# Side-chain changes in a minibinder directed at an ASCH domain-containing protein

The target was an ASCH domain-containing protein.

Target sequence: MRVLAVKPKYAHNIIDGKKTIEVRSRETRIRERIAIYATSPEQKIIGTVEIVASSRCNDDIEYEIYKNEHLAPSEYYKEGKTCFWHLRRHLKFETPISYKPPKGAVVWSNFELPEGE

Starting minibinder sequence: MSEEFEVFERLLERLMKSPPSREELIEFAKELLEEAKRLGFPGFVRNAENLLELVKNAKNVKRYVKALARLIRRVLEEIEEEEEEEEEEEEEQ

Predicted structure:
């Protein structure tokens, strides 16, 4: 399963179902269930979510229109670069899984889920 | 096409027919908000609320006309996607 690295606050917002848009600087063609890794200091895989779509954010007006879905600060908007990854069907793990990403894996890595997850 | 689709399609046509004043743009945004509430689109209700607040303080109306038009088009696309999904479910039985 692909693993996406996310800062703890936003990672929990995704897995709690509050954040349904991930803000990134490029679009993605990935359309699958992914694991969410809460970075330092947590360093745990906390759940899974499905990427269902990707779109460009056309301007700062659109960024603000979708603020309740992305839950990211206004200063994260970058003209001409900001994209929205649309997330659905969050699943929170009862027990977060300790994980160390491979060296050089900044955004994406791979992890095999234990049975029962 | 559904009655829901026609409501938002007519709203878009009226918006694009001529450049609105600030007051007219505010009324278009309010109309989008109220129709989204009535027809049960809660995600678009929040989007319309955010847009309405921005329009009330807008200095450049033209950018907000484009933003409203894009939001209405997003609603139309969502209605079409839901209608396609319903047809597929009926055929699969």

All structures and binding effects described here were inferred by computation, and none was observed experimentally.

## Positions along helix 4

The first variant carried R63Y in helix 4 of the binder, where R63 formed a salt bridge with target D60 and lay against target I61. The predicted direction of binding was sharply downward. No reliable pose was obtained for the variant, so the contacts of Y63 could not be assigned. Tyrosine has no positive charge to offer D60, and its rigid ring may have fitted poorly where the flexible arginine had been. The starting sequence remained the working design.

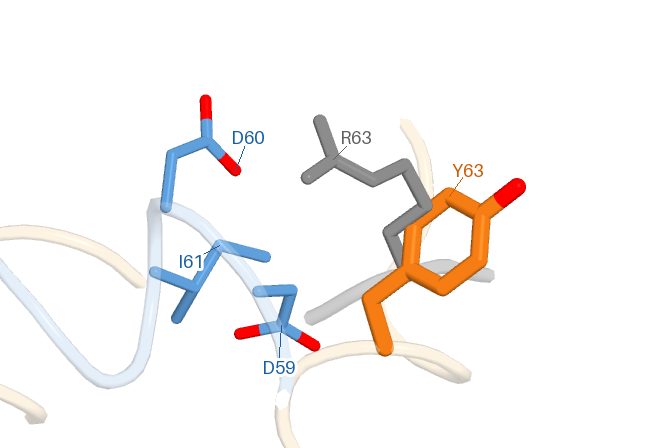
Close-up of R63Y with target D59, D60 and I61, showing the old side chain in gray, the new one in orange and the target's residues in blue. Dashes in these pictures mark polar contacts in a single prediction; only those that persist from model to model count as bonds in the text.

The next change, Y64R, replaced a binder tyrosine that also rested on target I61. Modeling suggested that, upon this change, the binder lost affinity for the target. R64 still lay against I61, but binder A67 no longer did, and binder N47 lost its hydrogen bond to the backbone of target I65. Salt bridges appeared from binder R63 to target D59 and from binder E78 to target R88, and binder L71 met target Y66. These additions evidently did not compensate, perhaps because a slender, charged side chain covers an isoleucine less well than an aromatic ring does. Y64 was kept.

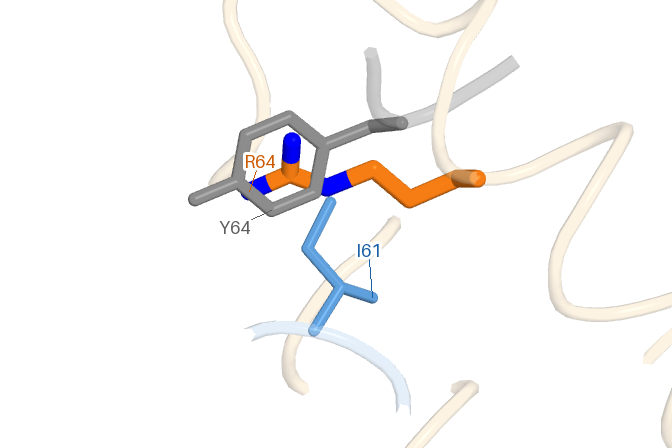
Close-up of Y64R with target I61.

Farther along helix 4, E81F replaced a glutamate that had no persistent contact with the target. This change was predicted to strengthen binding greatly. F81 settled against V52 on a target strand, and other contacts formed along the helix: binder L71 with target Y66, binder R74 with target H86, and a salt bridge from binder E78 to target R88. Meanwhile, the N47 hydrogen bond to the I65 backbone, the packing of A67 on I61 and the salt bridge from binder R70 to target D59 were lost. A large side chain able to cover V52 probably helped anchor this end of the helix, and removing a negative charge near target E50 may also have contributed. The E81F variant became the working design.

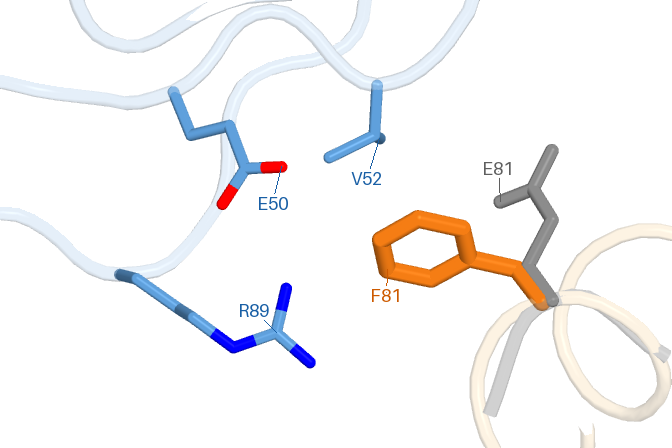
Close-up of E81F with target E50, V52 and R89, with the old binder superimposed on the new pose.

L71P was then introduced in the middle of the same helix, at the leucine that now rested on target Y66. Our model suggested that it severely hindered recognition of the target. The variant could not be placed on the target with confidence. Proline lacks the backbone amide hydrogen needed for helical hydrogen bonding, so it probably distorted helix 4 as well as removing the leucine's nonpolar contact. The change was discarded.

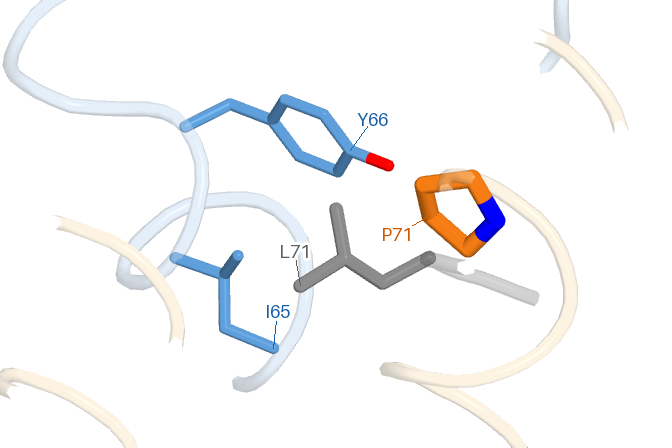
Close-up of L71P with target I65 and Y66, with the variant superimposed on the earlier design's pose.

## Helix 3, helix 4 and the C-terminal tail

In helix 3 of the binder, G43N added a side chain to a glycine that only grazed target E69. For this variant, predicted binding moved upward. N43 lay against E69 and formed a hydrogen bond with T20, in a target loop. Elsewhere, binder R74 gained a hydrogen bond to target H86, although it also came close to the like-charged target R88. The asparagine amide appeared to have the reach and polarity to engage T20, which glycine could not do. G43N joined E81F in the working design.

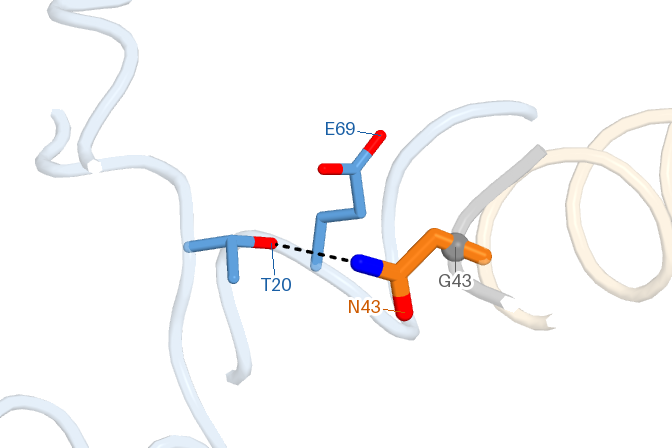
Close-up of G43N with target T20 and E69.

E92A altered the binder's C-terminal tail, where E92 had no lasting contact with the target. In the model, the binder retained about the same affinity. A92 was equally unengaged, which suggested that the charge at this position lay too far from the interface to matter. The working design kept E92.

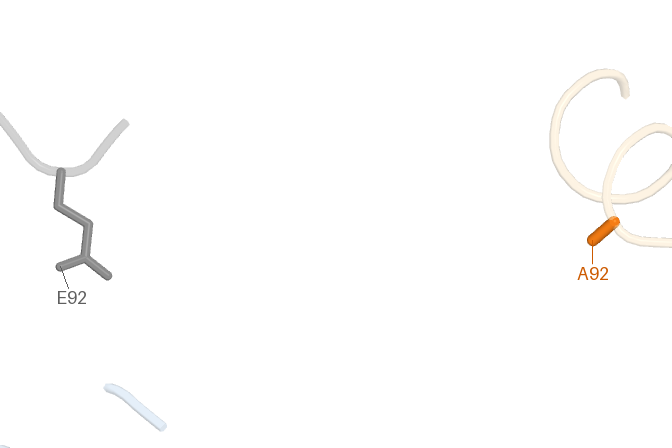
Close-up of E92A, with the old binder superimposed on the new pose and no target residue near enough to be drawn.

Back in helix 4, Y64T put a small, branched residue in place of the tyrosine lying on target I61. It was predicted to weaken binding severely. T64 made only glancing contact with I61, and a new contact between binder L54 and target I65 did not offset the loss. Tyrosine, arginine and threonine thus fell in an order consistent with a need for bulk and nonpolar surface over I61. The low helix propensity of threonine may have added to the penalty. Y64 was again kept.

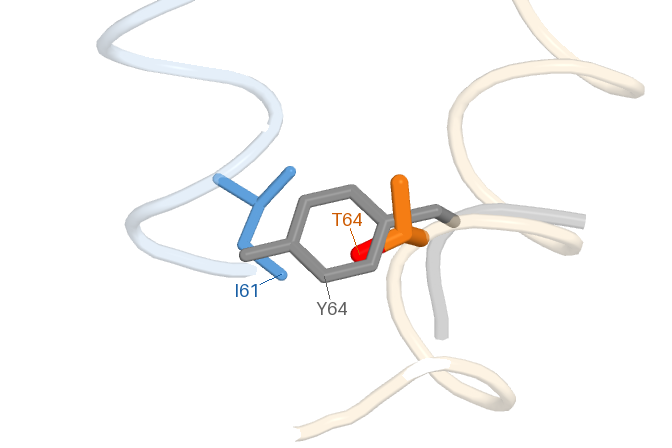
Close-up of Y64T with target I61.

E92Q replaced the tail's unengaged glutamate with a neutral residue of similar shape. Our model suggested that this had essentially no effect on recognition of the target. Q92 formed no lasting contact either, so neither size nor charge seemed important among the residues tried here. The change was not adopted.

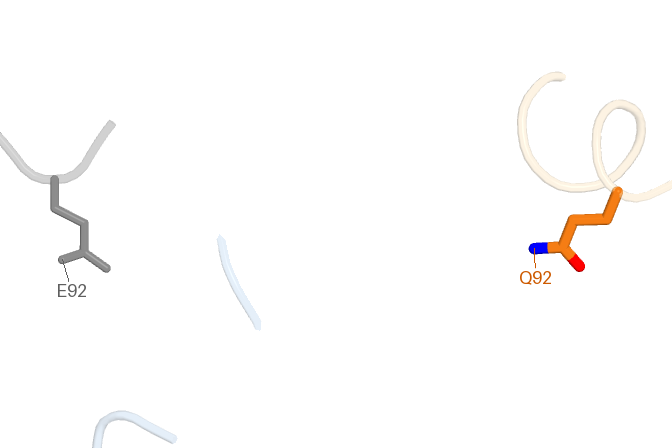
Close-up of E92Q, with the old binder superimposed on the new pose and no target residue within drawing range.

F81R replaced the binder phenylalanine, which in the current working design lay against target V52, R88 and R89. Predicted binding showed no clear movement in either direction. R81 preserved the contact with V52, but it no longer packed on R88 or R89 and brought its positive charge close to R88. Binder E78 also stopped packing against R88. An aromatic ring was therefore apparently not essential. The aliphatic stem of arginine may have covered V52 adequately, and both phenylalanine and arginine avoided the negative charge of the original glutamate. F81 stayed in the working design.

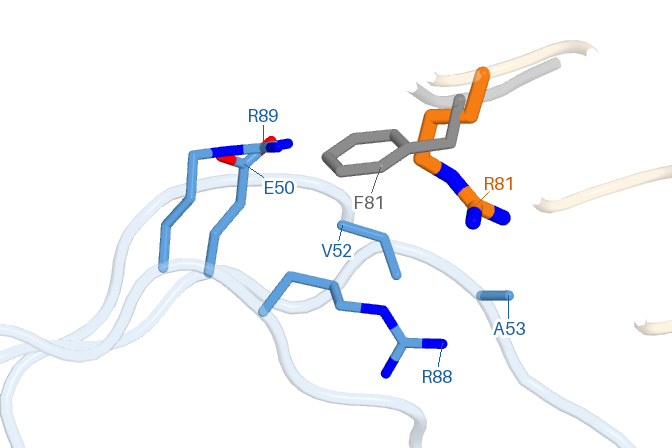
Close-up of F81R with target E50, V52, A53, R88 and R89.

Q93E added a negative charge at the binder's C-terminal residue, which had no sustained contact with the target. Modeling suggested that affinity stayed about where it was. E93 also remained free of the target, consistent with a tail that lay outside the interface. Q93 was retained.

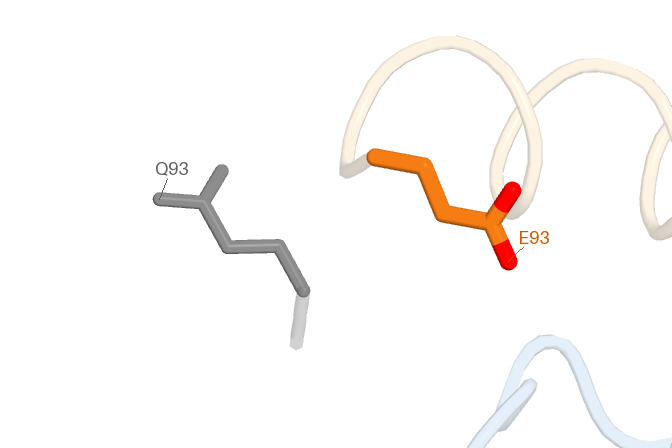
Close-up of Q93E, with the old binder superimposed on the new pose and no target residue close enough to appear.

## The N-terminal part of helix 3

R46S shortened a binder arginine that leaned on target N68. The change left predicted binding essentially unaltered. S46 formed a hydrogen bond with N68 in place of the earlier packing. The two interactions may have been of similar value, or the position may have contributed little in either form. The working design kept R46.

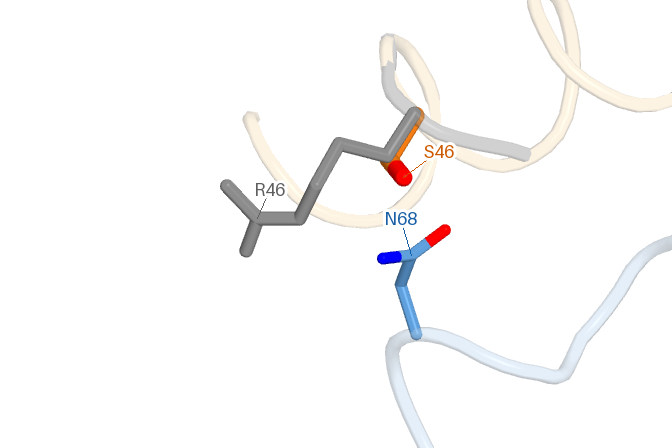
Close-up of R46S with target N68.

N43H substituted an imidazole ring for the binder amide that hydrogen-bonded to target T20 and lay against target E69. Our model suggested that it hindered recognition of the target. H43 touched both T20 and E69, but the hydrogen bond was gone. Histidine can form such bonds in principle, so its ring probably held the polar atoms in an unsuitable position, and simple contact with T20 seemed a poor substitute. The change was not carried forward.

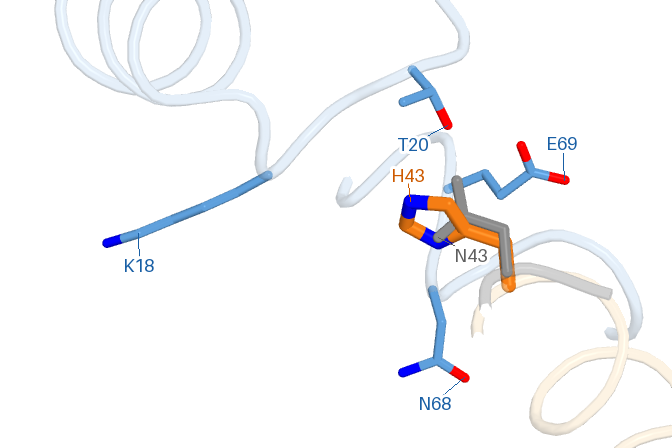
Close-up of N43H with target K18, T20, N68 and E69.

N43S placed a smaller polar residue at the same site, replacing the asparagine that engaged target T20 and E69. The predicted direction of binding was downward. S43 still lay against E69 but was apparently too short to reach T20. Glycine, histidine and serine all lacked the T20 hydrogen bond and all fared worse than asparagine, which supported that bond as the source of its advantage. N43 was retained.

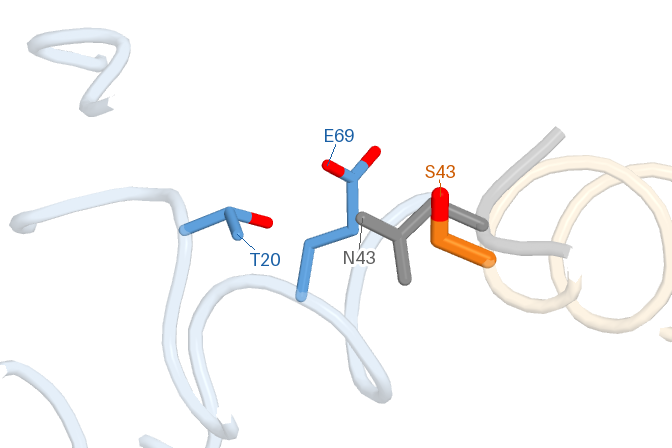
Close-up of N43S with target T20 and E69.

R46K exchanged the binder arginine resting on target N68 for another long, basic residue. Modeling suggested that the binder held its affinity for the target. K46 rested on N68 much as R46 had. Together with the serine variant, this indicated a tolerant position that required neither length nor positive charge. The working design was left as it stood.

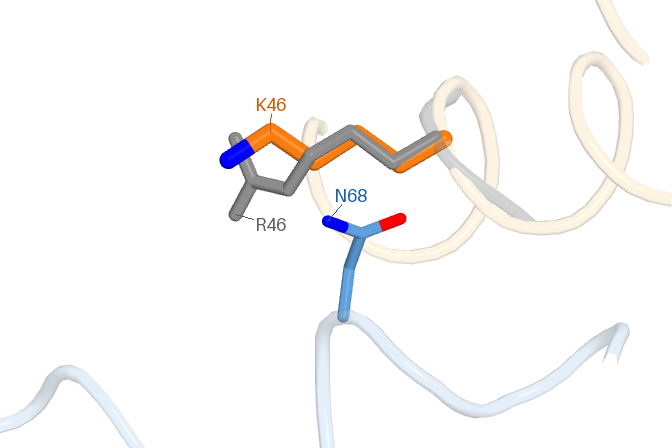
Close-up of R46K with target N68.

## The middle of helix 4

R74L replaced a binder arginine that packed against and hydrogen-bonded to target H86 while lying near the like-charged target R88. It was predicted to weaken binding. L74 lay on target Y66 instead, and the interactions with H86 disappeared. Binder R70 gained hydrogen bonds to target N58 and the backbone of target R56, whereas packing was lost between binder N50 and target K67 and between binder E78 and target R88. The long polar reach to H86 was probably worth more than the new nonpolar contact and the relief of charge repulsion together. R74 was kept.

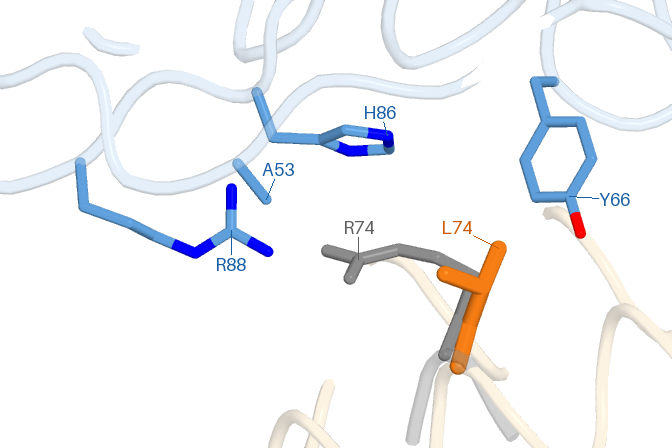
Close-up of R74L with target A53, Y66, H86 and R88.

A67G removed the methyl group of a binder alanine that only brushed target I61, E62 and I65. Our model suggested that it greatly impaired recognition of the target. G67 kept just a marginal contact with I65. Binder R63 lost a salt bridge that it made with target D59 in the working design, while binder R74 gained packing on target Y66 and a salt bridge with target E69. The alanine's light contacts did not readily explain so large an effect. Glycine may have destabilized helix 4, or left a small void that let the helix shift. The change was not adopted.

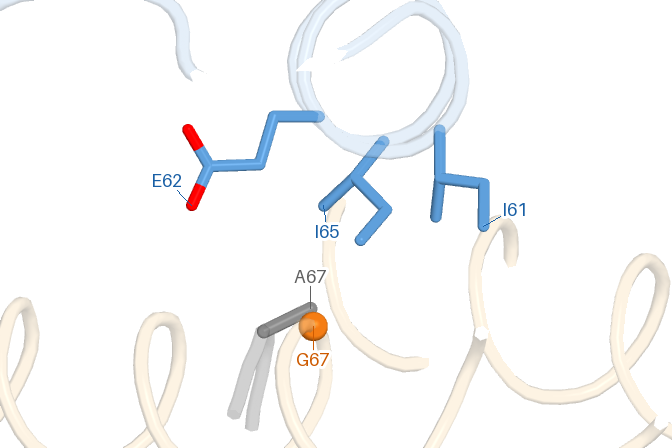
Close-up of A67G with target I61, E62 and I65.

## The complex and the target's preferences

The best design overall carried G43N and E81F. It was predicted to bind far better than the starting minibinder, and its interface was modeled with confidence.

Final minibinder sequence: MSEEFEVFERLLERLMKSPPSREELIEFAKELLEEAKRLGFPNFVRNAENLLELVKNAKNVKRYVKALARLIRRVLEEIEFEEEEEEEEEEEQ

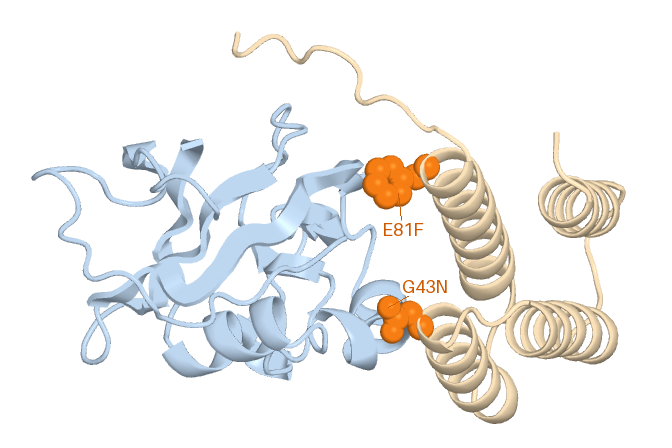
The whole final complex, with the target in pale blue, the binder in pale orange and the side chains that differ from the start as orange spheres.

The predictions favored a binder that laid helices 3 and 4 over the target's helical stretch from D60 to E69 and extended onto the adjacent strands. At the nonpolar center, they favored a large aromatic residue at binder position 64 over target I61, alanine rather than glycine at 67, and leucine rather than proline at 71 against target Y66. Binder L51 and L54 packed on target I65 and E64, respectively, although neither was varied.

Around this center, the favored residues were arginine at binder position 63 for target D59 and D60, arginine at 74 for target H86, and asparagine at 43 for the hydrogen bond to target T20. Position 81 was best served by a large side chain reaching target V52, with phenylalanine and arginine about equal. Further polar contacts, not tested by substitution, linked binder N47 to target E69, binder N50 to target N68 and the I65 backbone, binder R70 to target E62, and binder E78 to target R88.

Binder position 46 and tail positions 92 and 93 tolerated every change tried. The predictions disfavored proline or glycine at the tested sites within helix 4, tyrosine at 63, arginine and especially threonine at 64, leucine at 74, glutamate at 81, and residues at 43 that failed to hydrogen-bond to target T20.